The surface the binder covers on this dUTPase from Bacillota is mostly helical. It runs from the target's N-terminal helix, across a helix in the middle of the chain, to a helix and loop near the C-terminus, and it mixes nonpolar side chains with acidic and basic ones. All structures here are computed, and each effect on binding comes from calculation rather than experiment.

Target sequence: MNWETLYLMQEKLDHYIETHHQLNSSENIKEKVLALQVELGELANETRCFKFWSTKQASAKEVILEEYVDGLHFILSLGLDLGHRYESQPVTPFASQTEAFLAVYSLIEQFRNHTNDQNYKKLFGSYLSLGETLGFSEAELVRAYHAKNEVNYERQDQGY

Starting binder, an 81-residue helical miniprotein: DDELFELLERYIQRDDEFTQFMRDQFKLFFEAFGDFDEEDREVAKNIDRMTDEEFIRAFRKYRAFRALMRFQRWFLRQIFQ

Here is the predicted structure of the unmutated complex.
Amino acid sequence: MNWETLYLMQEKLDHYIETHHQLNSSENIKEKVLALQVELGELANETRCFKFWSTKQASAKEVILEEYVDGLHFILSLGLDLGHRYESQPVTPFASQTEAFLAVYSLIEQFRNHTNDQNYKKLFGSYLSLGETLGFSEAELVRAYHAKNEVNYERQDQGY
Amino acid sequence: DDELFELLERYIQRDDEFTQFMRDQFKLFFEAFGDFDEEDREVAKNIDRMTDEEFIRAFRKYRAFRALMRFQRWFLRQIFQ
């Protein structure tokens, strides 16, 4: 995964929005933090990890991946706003999905209270560790994009 | 989500600046996820030379890029209000 290029994609998107809607992305840090918390909750809902009263299965892995990446883009945008960057490093999964979500929520709040580089990197690392816990390693995200692209190419996007 | 893709395609046909933004995103998609085959690399090389119709056809083929755009939907919808 080339994080530098993903940051560049997000930066160009944020810039396009700013120039066409007269918004300053860096003025909405608290709103983006809340949006990230909402996305994290939606991701947890798709996993159903906290629903001890239910026998329903988690959503399909593709649905869970979509919600996971939504949160990733908010984290990329927050780093751009504050001048922080994440560089790839080894991460390990949490003991359970519920523990992973609670840890990420704790680090979002820690980051909200002190928006420094160290707290940003801790948040990002914990989010990637959540991904590992859900079955989305950095390498597996790359492979899933390649496999999904190949399947969709063969599955009749040619149908017009 | 289909409504989002229809909006994106409509703006590609109507707004040169938006079209170039989308082409640049598509090029960056190929850079970010690497390990594409020769056919995919040929598509990436030709993105800027495509007509809008050819670009929309390529956009429809690459569901992983459409998935990436869907993941950015919160931000993209601010463009359309």

The starting binder is the first lead, and the prediction cannot place it reliably on the target. Each mutant is made from the current lead and compared with it. Mutations are always in the binder.

## Mutant 1: positions 28, 61 and 80

This mutant has glutamate in place of Leu28 (helix 2), glutamine in place of Lys61 (helix 4) and threonine in place of Phe80 (helix 5). With the lead unplaced, the old residues have no known partners. The mutations weaken predicted binding, and the lead stays. The mutant cannot be placed either, so contacts offer no explanation, though two large nonpolar side chains have become polar.

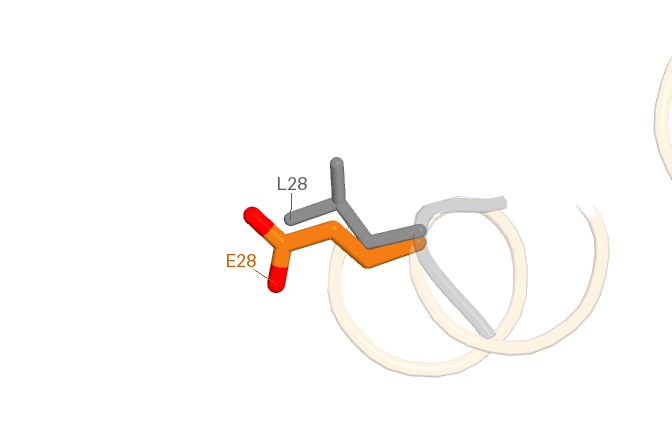
Glutamate (orange) in place of Leu28 (gray), with the old binder laid onto the new pose; target residues are blue in close-ups, but none is near enough to draw here. Dashes in these pictures mark polar contacts in a single prediction; the text counts only contacts that most of the models share.

## Mutant 2: positions 21 and 28

Consider methionine in place of Phe21 and phenylalanine in place of Leu28, both in helix 2 and both without established contacts. The pair hurts predicted binding and is dropped. Both positions remain hydrophobic while changing shape, but the binding mode is still too uncertain to say whether shape is the cause.

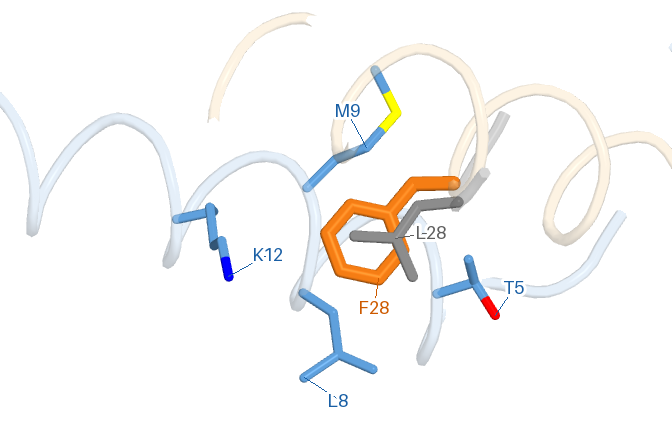
Phenylalanine in place of Leu28, with target Thr5, Leu8, Met9 and Lys12.

## Mutant 3: positions 33, 73 and 74

Helix 2 takes arginine in place of Phe33, and helix 5 takes histidine in place of Arg73 and leucine in place of Trp74. What the old residues touch is unknown. The computed consequence for complex formation is a loss, so the lead is unchanged. Two large aromatic side chains are gone and a positive charge has moved, but no dependable structure emerges to show which matters.

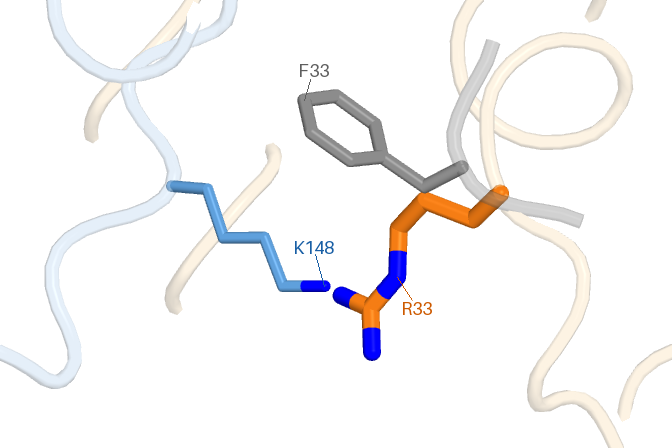
Arginine in place of Phe33 near target Lys148, with the old binder laid onto the new pose.

## Mutant 4: positions 28 and 80

Phenylalanine in place of Leu28 is now paired with histidine in place of Phe80. Neither old residue has a partner that can be trusted. Against the current lead, predicted binding is weaker, and the mutant is set aside. Its placement is also uncertain, which leaves the result unexplained.

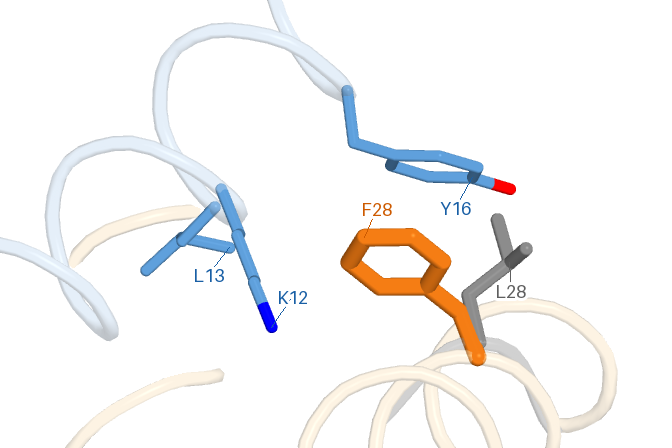
Phenylalanine in place of Leu28 near target Lys12, Leu13 and Tyr16, with the old binder laid onto the new pose.

## Mutant 5: positions 28, 61 and 75

Here phenylalanine in place of Leu28 comes with isoleucine in place of Lys61 and, in helix 5, tyrosine in place of Phe75. The old contacts are again undefined. These mutations weaken modelled binding, yield no clear binding mode and are not kept. Every mutant so far has replaced or accompanied the loss of a hydrophobic side chain, and all those altering Leu28 fare worse. That hints that leucine suits the position, although it is never changed alone.

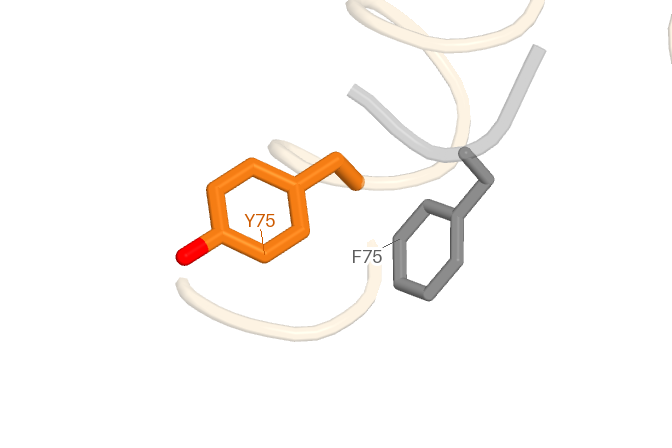
Tyrosine in place of Phe75, with the old binder laid onto the new pose and no target residue close enough to draw.

## Mutant 6: positions 24 and 41

Next come glutamate in place of Asp24 (helix 2) and lysine in place of Arg41 (helix 3), each preserving the charge of a residue with no assigned contacts. The pair helps predicted binding, and this mutant becomes the current lead.

The binder now settles into a definite position. Its Glu24 just grazes target Lys12, while its Lys41 makes no lasting contact. Glutamate reaches further than aspartate and generally favors helices more, so it may steady helix 2. The contacts themselves are too slight to explain the gain or credit either mutation.

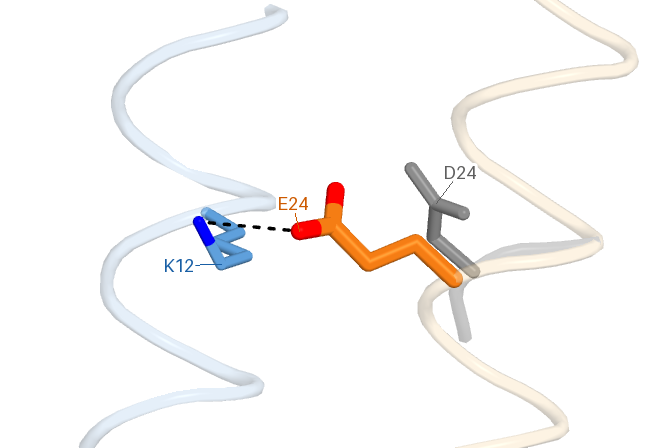
Glutamate in place of Asp24, with target Lys12.

## Mutant 7: positions 24, 25 and 29

Helix 2 receives tyrosine in place of Glu24, isoleucine in place of Gln25 and leucine in place of Phe29. In the lead, Glu24 grazes target Lys12, Gln25 rests against target Met9 and hydrogen-bonds to its backbone, and Phe29 brushes the same methionine. For complex formation, the prediction is a large loss, and the lead stays.

The binder no longer has a reliable placement. Isoleucine's side chain cannot make glutamine's hydrogen bond, which is one plausible cause. The lost charge at 24 and lost ring at 29 could also contribute.

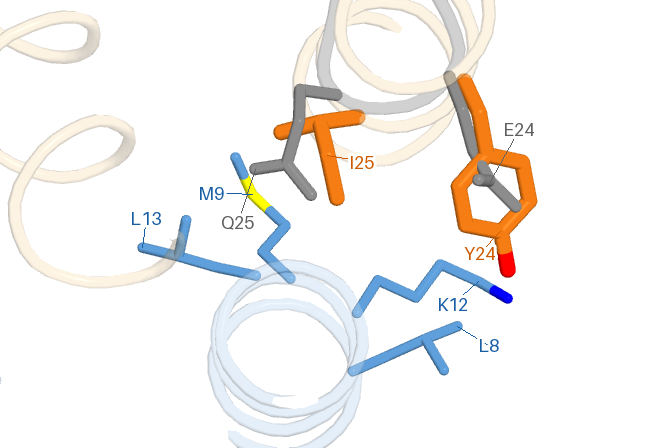
Isoleucine in place of Gln25 and tyrosine in place of Glu24, laid onto the earlier design's pose, with target Leu8, Met9, Lys12 and Leu13.

## Mutant 8: positions 25 and 75

This mutant has aspartate in place of Gln25 and leucine in place of Phe75. Gln25 supplies the hydrogen bond to target Met9, and Phe75 nestles among target Leu13, Ile17, His73, Phe74 and Ser77. Compared with the current lead, predicted binding is weaker, so neither mutation is kept.

The placement becomes uncertain again. Aspartate is shorter than glutamine and, when charged, cannot donate a hydrogen bond through its side chain. Leucine may also fill the largely nonpolar pocket less well than a ring does. The two effects cannot be separated.

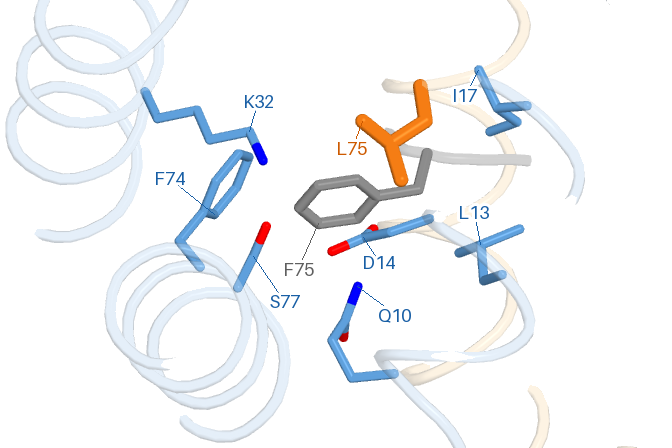
Leucine in place of Phe75, with target residues including Leu13, Ile17, Phe74 and Ser77.

## Mutant 9: positions 25, 36 and 72

The mutations are asparagine in place of Gln25, tyrosine in place of loop residue Phe36, and glutamate in place of Gln72 in helix 5. The old residues lie against target Met9, target His146, and target Leu13 and His73, respectively. The set greatly weakens predicted binding and is discarded.

No trustworthy binding mode remains. Asparagine keeps the amide but is one carbon shorter, so position 25 may need glutamine's reach as well as its chemistry. A new negative charge beside target Leu13 is another possible cost.

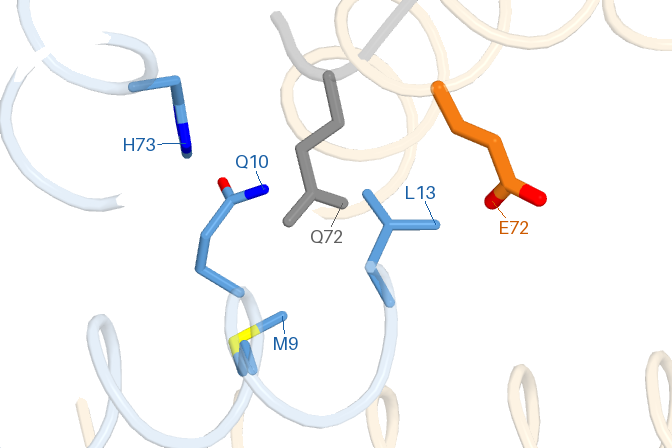
Glutamate in place of Gln72, laid onto the earlier design's pose, with target Met9, Gln10, Leu13 and His73.

## Mutant 10: positions 24 and 72

Take aspartate in place of Glu24, which lightly touches target Lys12, and phenylalanine in place of Gln72, which leans on target Leu13 and His73. Predicted binding is essentially unchanged, and the lead stays.

Binder Asp24 has no lasting partner, while Phe72 keeps the old contacts and extends to target Met9 and Gln10. Next door, binder Phe71 leaves target Glu66, settles against target His73 and hydrogen-bonds to it through the binder backbone. Position 72 apparently has room for a ring. Glutamate at 24 is not indispensable here, though a gain and a loss could be cancelling.

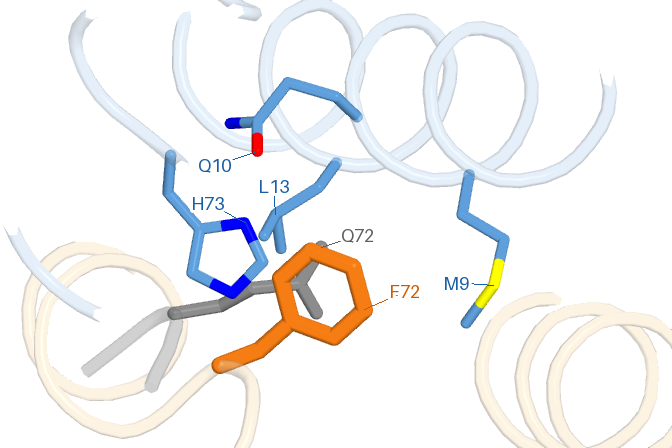
Phenylalanine in place of Gln72, with target Met9, Gln10, Leu13 and His73.

## Mutant 11: positions 64 and 75

Helix 5 gets tyrosine in place of Ala64, which touches target Tyr145, and tyrosine in place of Phe75, which occupies the pocket by target Leu13 and Phe74. The calculation finds no real difference in complex formation, so the lead is retained.

Binder Tyr64 adds contacts with target Leu65 and Ala144. Tyr75 keeps target Ile17 and picks up Leu23 but loses the rest of the pocket, perhaps because its hydroxyl fits poorly there. Binder Phe29 and Ala32 gain contacts, while Leu68 and Phe71 lose some. The interface seems to rearrange without improving.

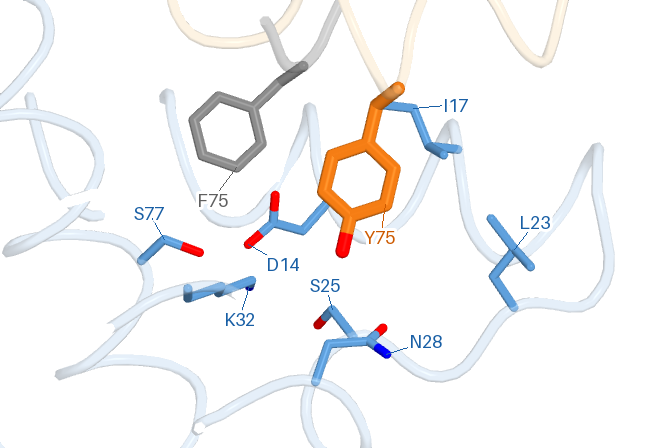
Tyrosine in place of Phe75, with target residues including Asp14, Ile17, Leu23 and Ser77.

## Mutant 12: positions 8 and 36

This mutant has valine in place of Leu8, a helix 1 residue with no persistent target contact, and tyrosine in place of Phe36, which rests on target His146. Against the current lead, predicted binding is much stronger. It becomes the new lead.

Binder Val8 has no steady partner either, and Tyr36 still rests on target His146. The differences lie elsewhere. Binder Phe29 now packs against target Met9 and Tyr145, and binder Phe71 reaches target Leu6. Binder Glu17 loses a hydrogen bond to target His20, and binder Ala64 and Leu68 lose contacts. Better seating of the aromatic rings may underlie the gain, but neither mutation can be credited alone. Tyr36 also appears in mutant 9, so it is not sufficient in every setting.

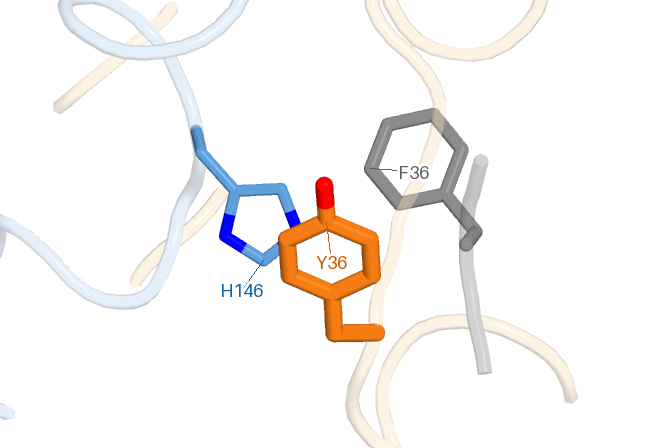
Tyrosine in place of Phe36, with target His146.

## Mutant 13: positions 7, 17 and 62

Here the binder has arginine in place of Leu7 (helix 1), alanine in place of Glu17 (helix 2) and serine in place of Tyr62 (a loop). Glu17 skims target Tyr16, and the other two have no regular target partner. The mutations strengthen predicted binding, and all are carried into the lead.

The new residues touch no more than the old ones. However, binder Tyr36 now hydrogen-bonds to the backbone of target Tyr145 and contacts target Ala147, and binder Asp35 hydrogen-bonds to target His146. Binder Phe33 loses touch with target Met1. The benefit is probably indirect, through a shift that seats the binder's loop better.

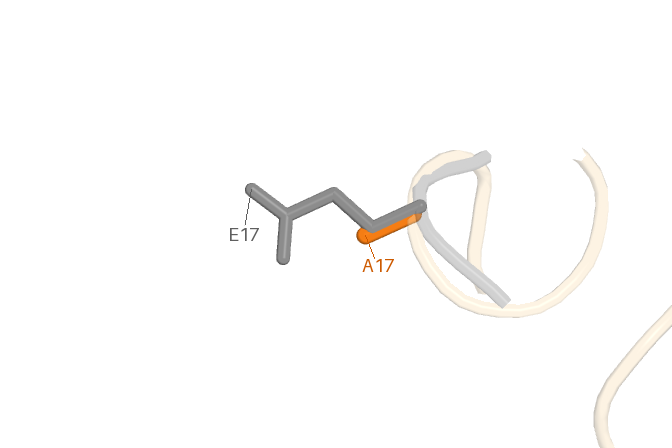
Alanine in place of Glu17, with no target residue close enough to draw.

## Mutant 14: positions 70 and 78

Now consider leucine in place of Arg70 and methionine in place of Gln78, both in helix 5. Arg70 forms salt bridges with target Glu66 and Glu150, hydrogen-bonds to the backbone of target Ala144 and lies against target Tyr145. Gln78 contacts target Ile17 and uses its backbone to hydrogen-bond to target His21. The pair hurts predicted binding, and the lead stays.

Binder Met78 preserves its predecessor's contacts, but Leu70 only brushes target Glu66 and Tyr145. Binder Asp35 and Ala67 also lose contacts, while Trp74 gains a hydrogen bond to target Glu39 and Ile79 reaches target Ile17. Losing arginine is the likelier cause, since leucine offers the acidic patch neither charge nor hydrogen-bond donors.

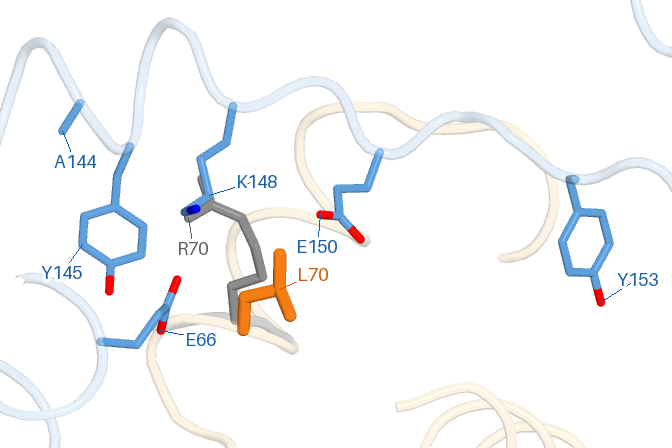
Leucine in place of Arg70, with target residues including Glu66, Ala144, Tyr145 and Glu150.

## Mutant 15: positions 67, 70 and 79

Helix 5 takes leucine in place of Ala67, isoleucine in place of Arg70 and threonine in place of Ile79. Ala67 sits against target Tyr145 and Glu150, and Arg70 bridges target Glu66 and Glu150. Ile79 lies on target Tyr16, with its backbone hydrogen-bonded to target His20. The predicted effect on complex formation is a large loss, and the mutant is not kept.

The binder can no longer be placed with confidence. Isoleucine, like leucine, cannot form arginine's salt bridges. Crowding at 67 and reduced nonpolar contact at 79 may add to the cost.

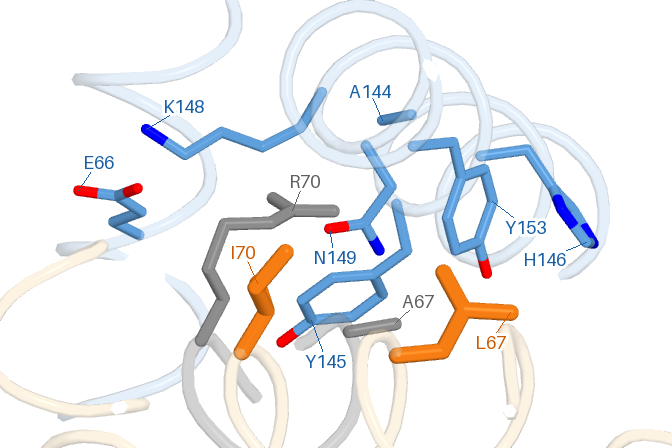
Isoleucine in place of Arg70 and leucine in place of Ala67, with target residues including Glu66, Ala144, Tyr145 and His146.

## The resulting design

The best design is mutant 13, which accumulates Arg7, Val8, Ala17, Glu24, Tyr36, Lys41 and Ser62. Its predicted binding is far better than that of the start, and its modelled interface is well defined.

Final binder: DDELFERVERYIQRDDAFTQFMREQFKLFFEAFGDYDEEDKEVAKNIDRMTDEEFIRAFRKSRAFRALMRFQRWFLRQIFQ

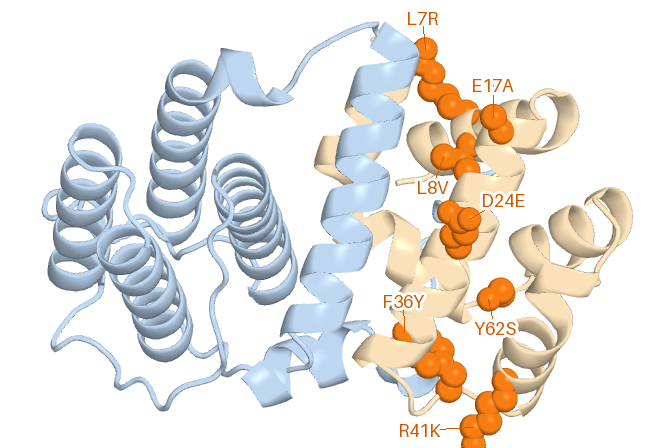
The whole final complex, with the target pale blue, the binder pale orange and side chains that differ from the start as orange spheres.

## What this target wants

The predictions favor a hydrophobic face built from binder helices 2 and 5. Binder Phe21, Leu28, Phe29 and Phe33 cover target Leu6, Met9, Leu13, Tyr16 and Tyr145. Binder Phe71, Trp74 and Phe75 add rings against target Val69, His73, Phe74 and Ile17.

Polar groups anchor that face. The predictions favor glutamine at binder position 25, reaching the backbone of target Met9, and arginine at 70, between target Glu66 and Glu150. In the final model, binder Arg73 also pairs with target Glu66, Glu67 and Asp70, while binder Asp2, Glu24 and Asp35 meet target Arg155, Lys12 and Lys148, respectively. Tyrosine at binder position 36 offers a ring to target His146 and a hydrogen bond to the nearby backbone.

The changes to avoid, by these predictions, are a shorter or nonpolar side chain at binder position 25, an aliphatic one at 70, and probably smaller replacements for the interface rings or extra bulk at 67. Rings at 64 and 72 appear tolerated without net benefit. Positions with little or no target contact are worth varying, since the predicted gains all involve them. Every mutant combines several mutations, so each single-position preference remains an inference.